A surface that mixes exposed hydrophobic side chains with charged and polar groups sets a binder two tasks: to cover the nonpolar area closely, and to offer partners to the polar groups it takes away from water. The site considered here, formed by helices and loops of a UDP-N-acetyl-D-glucosamine 6-dehydrogenase from Bacteroidota, is such a surface.

The target sequence, which may be one domain of the enzyme, is: MLEAAKTKWNFLNFTPGLVGGHCIGVDPYYLLHKAKQLGYHAEMIDSGRSLNDSMGPYVADKAVKLIIANKKEITTAKILLMGITFKENVSDIRNSRVIDIIEELQKYNITVDVVDAFAKPKEVKHEYNVDMIKEPKGKYTAVIVAVNHKPYLNLEEKDFANLLVDNGVLIDIKGIYRNKIKNLTYWSL

The starting design is a three-helix minibinder of 66 residues: MEDSSKRFLDILKKVIERIAEEEEEDDDWSSAREIAAFFESDDDDAIFKFQIWFFWAFEEAEEEGE

Structure prediction before any mutation:
């Protein structure tokens, strides 16, 4: 079993950042199967959803820490958040976890500009009281890519560098740019 | 961290411990013992990321099967 899990994890490769730099060779489908055999299926769903609710505050706290570490002022920080839909390539914003990030950042009095290639501004305003912008306005202390919409997939490090102040921070929640980012301060889940 | 977050981690640990017990003869399963040690480490950030990543994979598998 240990050998099989090691082999299967090569396809995931724990892209990227392999759980904070740790190499962990456990097949999630095998873990799921075992959890069902042990009778934890329903409890894992319930507790996992509650765990997932803490992701927003976690990401926001990490962003704040990195901004401070790069010697930028939080009180004047401006963050661009890219993507507010509940998943990629849809306009549906219901049950989006991205709003939790925005709300937590706002507790620091940080200005958050929100763009999304698919979301409808009136719906976002009505549902979450968030004013979307059509395109980025100047340069940002940090950029957070929260939803990997197809129009974003071809962005390169230079595109993010053009959106950021000197020593700005790129937060790529799902880690799709990790192999493309060599010089910017970069973090992902 | 909410009690529910602790509950998810506790379940995950139990699952991994059971796997390690069932695979203790398998020389290649050094990963199970390393994973158990990982969850007992002081690296709370890495543990949190693993839990989120695993839950996302778990939830995706449920959508396929349910």
């Amino acid at each position: 079993m240990l050998e099989a899990a090691k082999t299967k994890w090569n396809f995931l490769n724990f892209t990227p950042g392999l759980v904070g730099g740790h190499c962990i060779g456990v097949d999630p489908y095998y873990l799921l199967h075992k959890a069902k055999q042990l009778g934890y299926h329903a409890e894992m769903i319930d507790s996992g959803r509650s765990l997932n609710d803490s992701m927003g505050p976690y990401v926001a706290d990490k962003a704040v820490k990195l901004i401070i570490a790069n010697k930028k002022e939080i009180t004047t920080a401006k963050i661009l958040l890219m993507g507010i839909t509940f998943k990629e390539n849809v306009s549906d914003i219901r049950n989006s976890r991205v709003i939790d990030i925005i709300e937590e950042l706002q507790k620091y009095n940080i200005t958050v500009d929100v763009v999304d290639a698919f979301a409808k501004p009136k719906e976002v305003k009505h549902e979450y009281n968030v004013d979307m912008i059509k395109e980025p306005k100047g340069k940002y202390t940090a950029v957070i890519v929260a939803v990997n919409h197809k129009p974003y997939l071809n962005l390169e490090e230079k595109d993010f560098a053009n959106l950021l102040v000197d020593n700005g921070v790129l937060i790529d929640i799902k880690g799709i740019y990790r192999n493309k980012i060599k010089n910017l301060t970069y973090w992902s889940l | 961290m909410e009690d529910s977050s602790k509950r998810f981690l506790d379940i995950l640990k139990k699952v991994i411990e059971r796997i390690a017990e069932e695979e203790e003869e398998d020389d290649d399963w050094s990963s199970a013992r390393e994973i158990a040690a990982f969850f007992e480490s002081d690296d709370d950030d890495a543990i949190f990321k693993f839990q989120i990543w695993f839950f996302w994979a778990f939830e995706e598998a449920e959508e396929e099967g349910e």

Each round applies a pair of mutations to the running best, so the outcome belongs to the pair. Mutated residues are always the binder's, and their partners are the target's. All structures and effects described here are predictions from a model, with no experimental test behind them.

Round 1 introduces L12Y and E22Y in helix 1, and predicted affinity is lower. In the starting design, L12 only grazes target L31, while E22 forms a salt bridge with target K34. The variant has no reliable modelled placement, so lost charge pairing and crowding by the new rings are only possible explanations. The starting design remains the running best.

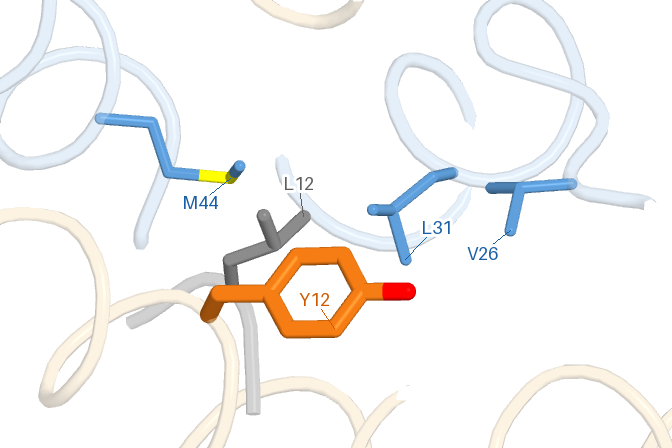
L12Y with target V26, L31 and M44; in close-ups the old side chain is gray, the new one orange and the target's residues blue. Dashes in these pictures mark polar contacts in a single prediction; the text follows the consensus of the predictions, so the two can differ.

Round 2, I19R with D26T, is computed to be unfavorable. I19 of helix 1 rests against target Y30 and K34, whereas the binder's loop residue D26 has no lasting partner. An arginine beside K34 could replace nonpolar packing with repulsion, but again the variant's pose is too uncertain to show this. Neither mutation is kept.

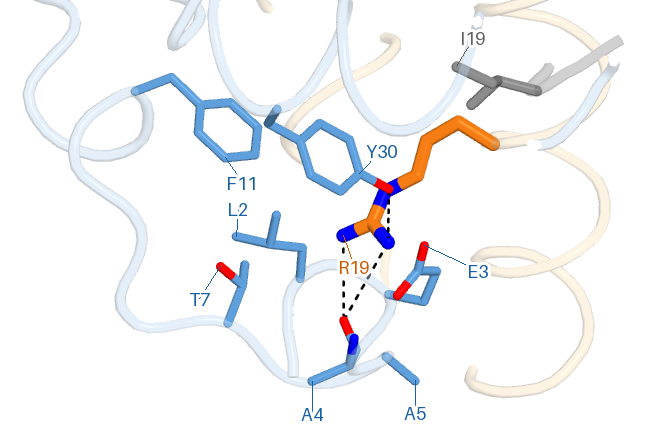
I19R with target Y30, F11 and residues near the target's N-terminus.

With R18A and F48Y in round 3, predicted affinity is higher. Y48, in helix 3, preserves the ring's packing against target L51 and Y58 and adds hydrogen bonds to target S54 and the backbone of S54 and M55. Gaining polar partners at no cost in packing plausibly outweighs the losses: A18 scarcely reaches target L38, and binder S4 gives up its hydrogen bond to target S50. Both mutations enter the running best.

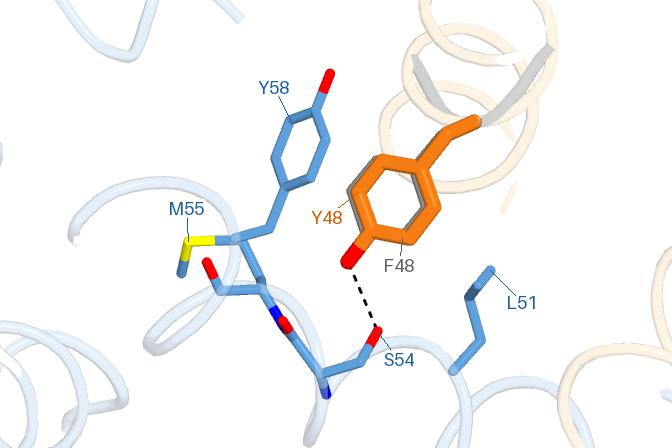
F48Y among target L51, S54, M55 and Y58.

Round 4 brings K14M and E66D, which leave predicted affinity essentially unchanged. Methionine lies against target Y40 as lysine did, suggesting that this contact depends on the length of nonpolar chain more than on the charge. Binder position 66 has no steady partner in either form. The pair is not adopted.

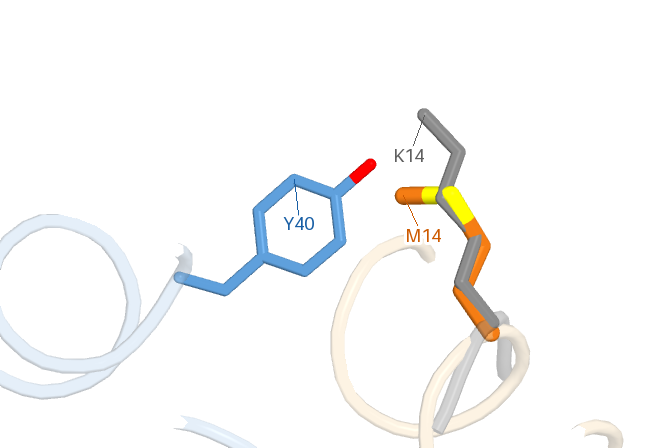
K14M beside target Y40.

In round 5, D28M and D45E are computed to be favorable. E45 retains the salt bridge to target K62 and exchanges a hydrogen bond with target Y58 for one with W187, presumably through its longer reach. In helix 2, M28 meets target K6, where aspartate had no stable contact. Binder R7 also moves its salt bridge from target E43 to D46. Either mutation may contribute, and both are carried forward.

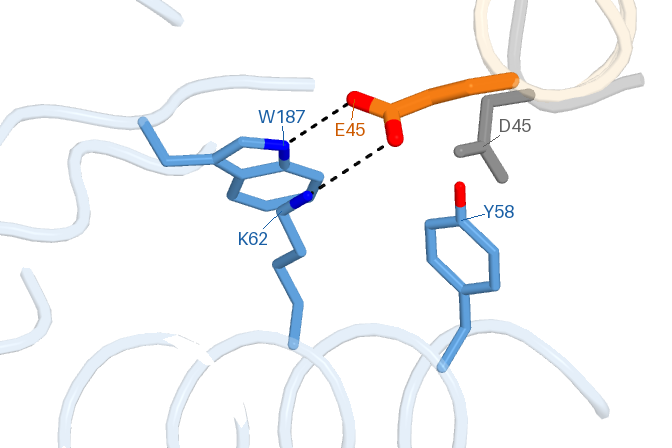
D45E with target Y58, K62 and W187.

V15L and F38L, in round 6, make no appreciable difference to predicted affinity. L15 stays against target K34 and A35 but trades L38 for M44, while binder residue 38 moves from target H22 and I24 to V19. Nonpolar contacts seem to be exchanged for others of similar worth, and a new salt bridge from binder E59 to target R49 brings no net computed gain. The running best stands.

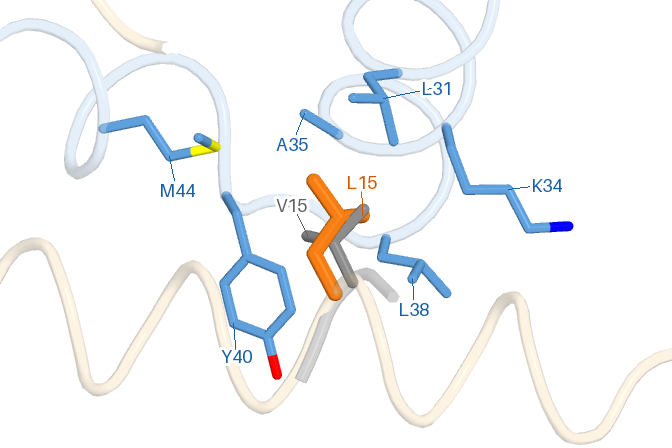
V15L with target K34, A35, L38, M44 and their neighbors.

Round 7 combines S5V with W53E, and predicted affinity is much lower. W53 of helix 3 lies against target K174 and L189 and hydrogen-bonds to the L189 backbone; glutamate holds none of these contacts. Binder K49 also parts from target W187. Since V5 actually gains packing with target L51, loss of the indole, which offers both a broad face and a hydrogen-bond donor, is the likelier cause. The pair is discarded.

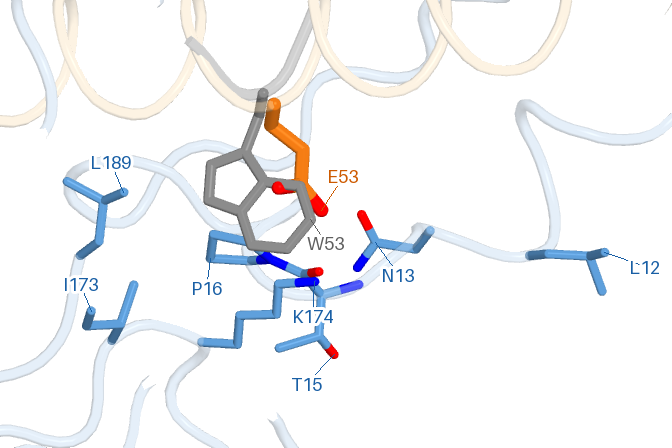
W53E with target residues including I173, K174 and L189.

For R7K and E45M, in round 8, the computed effect is strongly unfavorable. In the running best, R7 pairs with target D46 and touches S47, and E45 engages target K62 and W187. Lysine conserves a positive charge, whereas methionine cannot replace the carboxylate's salt bridge. This points toward E45M, although the variant gives no dependable pose in which to check it. Neither mutation is retained.

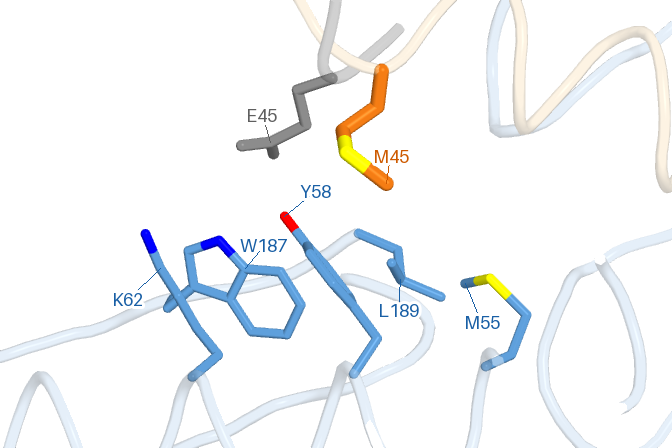
E45M with target M55, Y58, K62, W187 and L189.

Round 9 makes Y48M and F54W, giving much lower predicted affinity. M48 still contacts target L51 and Y58, but the hydrogen bonds to S54 and M55 are gone. W54 keeps target P28 and L31, leaves M44 and spreads onto I24 and V26. The result fits the value of the tyrosine hydroxyl inferred in round 3, though the bulkier ring at 54 may also carry a cost. The running best is unchanged.

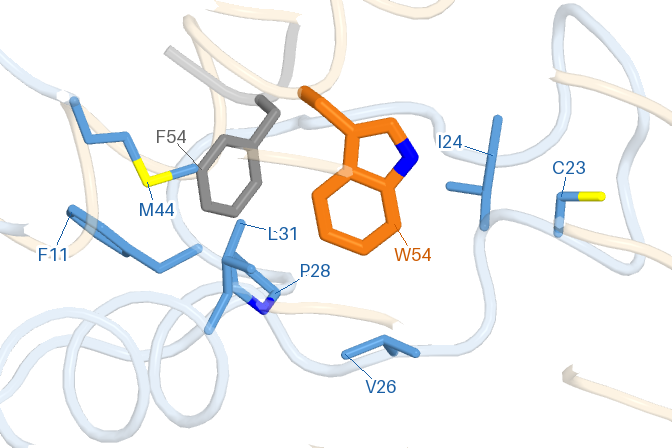
F54W with target residues including I24, V26, P28, L31 and M44.

After Q51M and E64A in round 10, predicted affinity is higher. M51 settles against target L51, which glutamine only brushed, giving that leucine a nonpolar neighbor. A64 loses the glutamate's hydrogen bond and most of its contact with target Y29. That bond may be worth little if water competes for it, or its loss may be offset by the better packing at 51. Both mutations are kept.

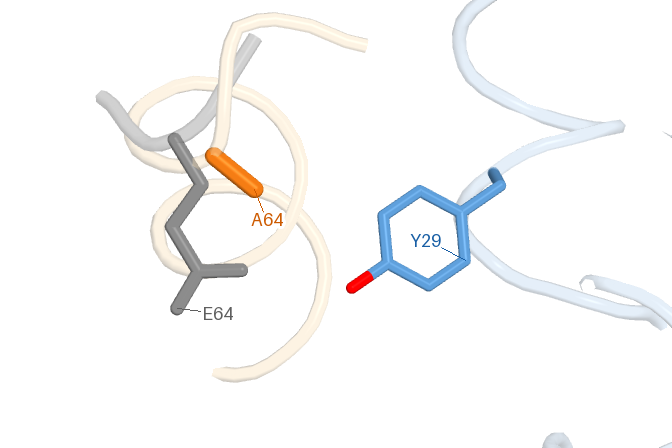
E64A beside target Y29.

Round 11 pairs D26G with E62D and is computed to be favorable. The shorter D62 maintains the hydrogen bond and packing with target H41 and adds contact with L32. Binder position 26 has no steady partner before or after, but glycine may let the loop relax; binder V15, I19 and M28 gain contacts with target Y40, L31 and V26, respectively. This variant becomes the running best.

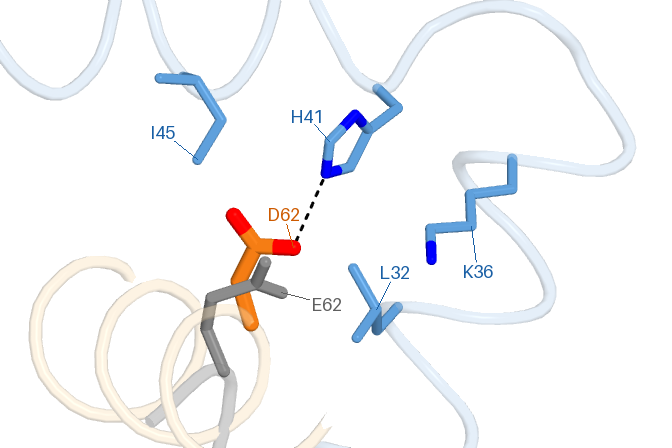
E62D with target L32, K36, H41 and I45.

S4F and D27P follow in round 12, and predicted affinity is lower. F4 lies against target S50 just as serine did, so the large ring finds no new nonpolar partner. P27 drops a marginal contact with target G25, and the recently gained contacts of binder V15 and M28 disappear. These small shifts do not clearly identify a cause. The pair is set aside.

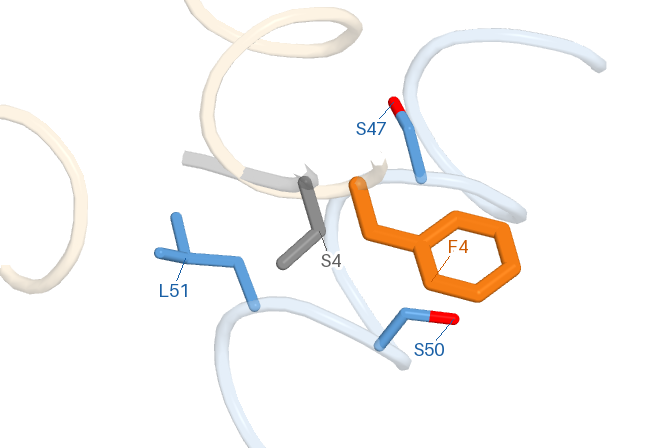
S4F with target S47, S50 and L51.

Round 13 takes D27P with F58I, and predicted affinity is higher. P27 again has no steady contact. I58 keeps target L31 and L32 but relinquishes the phenylalanine's contacts with A35, H41, M44 and I45, so the contacts do not explain the gain. A smaller hydrophobe might let helix 3 seat more easily, and proline might stabilize the start of helix 2. Both are carried forward, and the contrast with round 12 casts some suspicion on S4F.

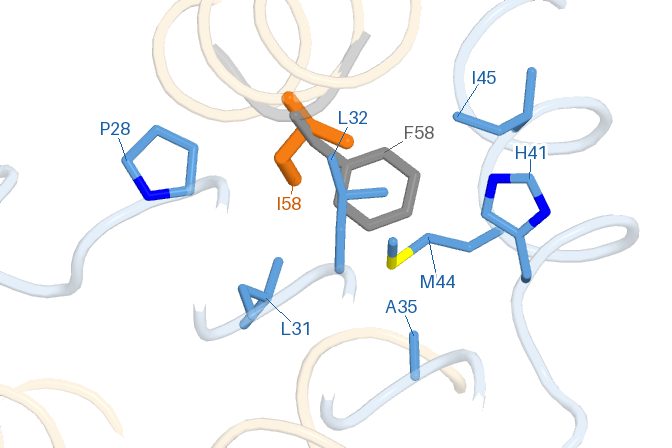
F58I with target P28, L31, L32, A35, H41, M44 and I45.

The mutations of round 14, W56Q and G65E, are computed to be strongly unfavorable. W56 hydrogen-bonds to target N52 while covering M55, K174 and L189. Glutamine has hydrogen-bonding groups but lacks the broad ring, and it only skims N52 and M55. E65 makes just a glancing contact with target Y29, so the missing tryptophan probably accounts for most of the loss. Neither is adopted.

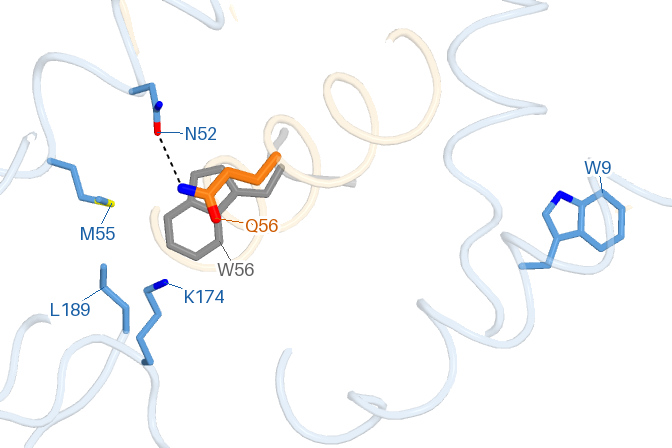
W56Q with target W9, N52, M55, K174 and L189.

In round 15, F38I and I52F give much lower predicted affinity. I52 fits against target L51 and M55; phenylalanine leaves L51 for K174, and the binder shifts on the target. I38 gains target V19 and H22, but helix 1 loses contacts with target V26, L31 and K34. Because leucine at 38 appeared tolerated in round 6, excess bulk at 52 is the more plausible cause, though it is not isolated. The running best stays.

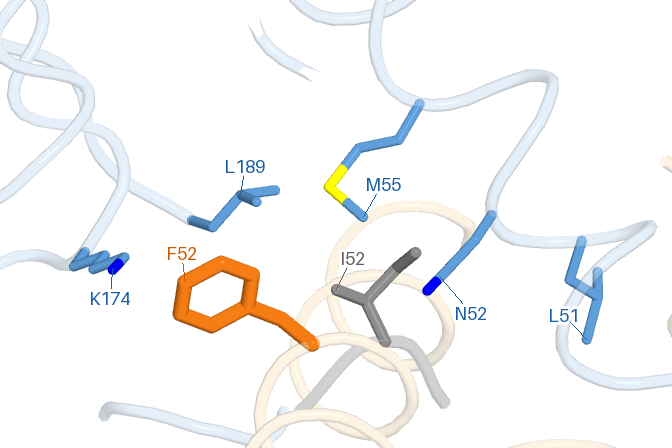
I52F with target L51, N52, M55, K174 and L189.

Round 16 introduces I11A and F54Q, a pair computed to be unfavorable. I11 nestles among target Y40, E43 and M44, a patch that alanine hardly reaches. Q54 keeps target L31 and hydrogen-bonds to the V26 backbone, but forfeits the ring's packing against I24 and V26. Both mutations remove nonpolar surface, and the new bond apparently does not compensate. Both are dropped.

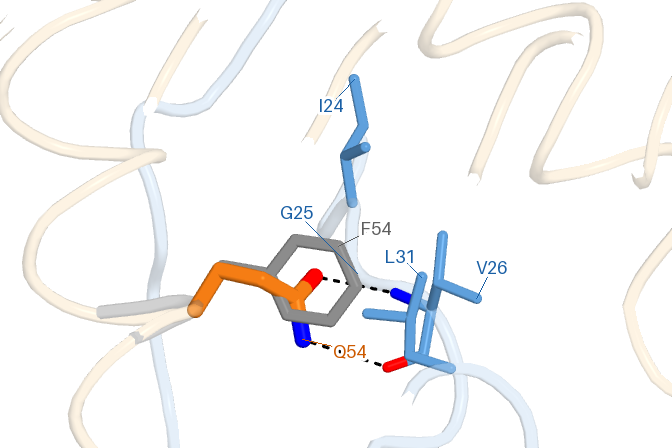
F54Q with target I24, G25, V26 and L31.

With I58E and E60R in round 17, predicted affinity is much lower. E58 loses target L31 and sets a charged side chain against L32. R60, replacing a glutamate that only grazed target K8, gains packing with target F11 and a salt bridge to E88, but comes close to the positive charge of K174. The binder shifts as well. Desolvation at 58 and repulsion at 60 could each contribute, and the pair is rejected.

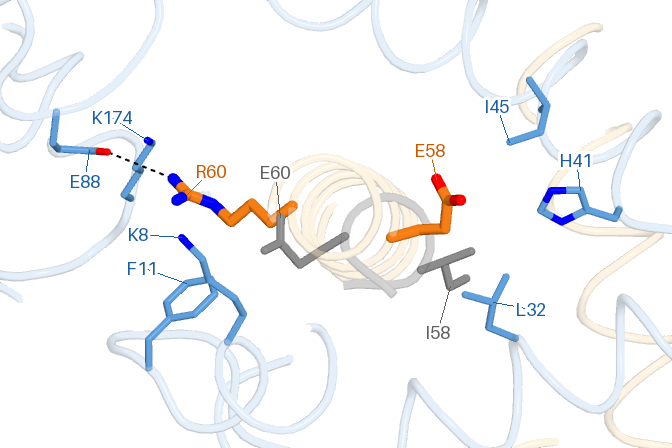
I58E and E60R with target residues including F11, L32, E88 and K174.

The best design overall is the one from round 13, carrying R18A, D26G, D27P, D28M, D45E, F48Y, Q51M, F58I, E62D and E64A. Its predicted affinity is much higher than that of the start, and its interface is modelled with confidence.

Its sequence is: MEDSSKRFLDILKKVIEAIAEEEEEGPMWSSAREIAAFFESDDDEAIYKFMIWFFWAIEEADEAGE

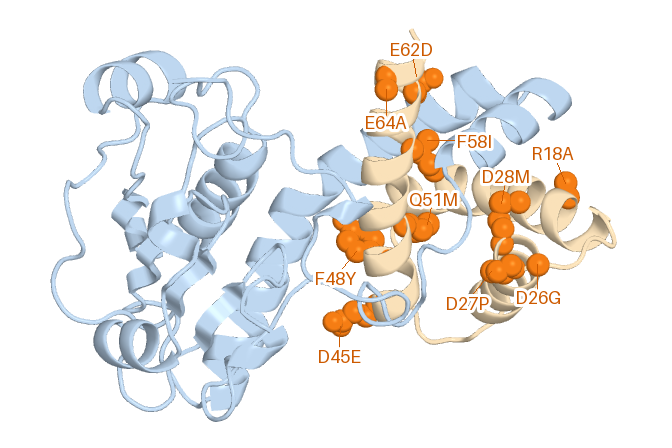
The final complex, with the target pale blue, the binder pale orange and the side chains that differ from the start as orange spheres.

Against this target, the predictions favor a helix 3 whose aromatic residues both pack and hydrogen-bond: Y48 at target L51, S54 and Y58, W53 at target K174 and L189, and W56 at target N52 and M55. Around them they favor nonpolar side chains of fitting size, with M51 and I52 against target L51, F54 against target I24, V26 and L31, and I58 against target L31 and L32. Helix 1 extends this cover through F8, I11, V15 and I19. Acidic residues suit the polar margins, where binder E22, E45 and D62 meet target K34, K62 and H41, respectively. Binder F8, K49 and F55 are well engaged in the model but were never varied.

The predictions disfavor replacing either helix 3 tryptophan with a polar residue, enlarging binder positions 52 or 54, stripping nonpolar surface from 11 or 54, placing charge at 19 or 58, and removing the acids that face target lysines. Positions 14 and 15 appear more tolerant. Each of these preferences is inferred from paired mutations, and together they suggest that matching size and polarity matters more to predicted affinity than simply adding contacts.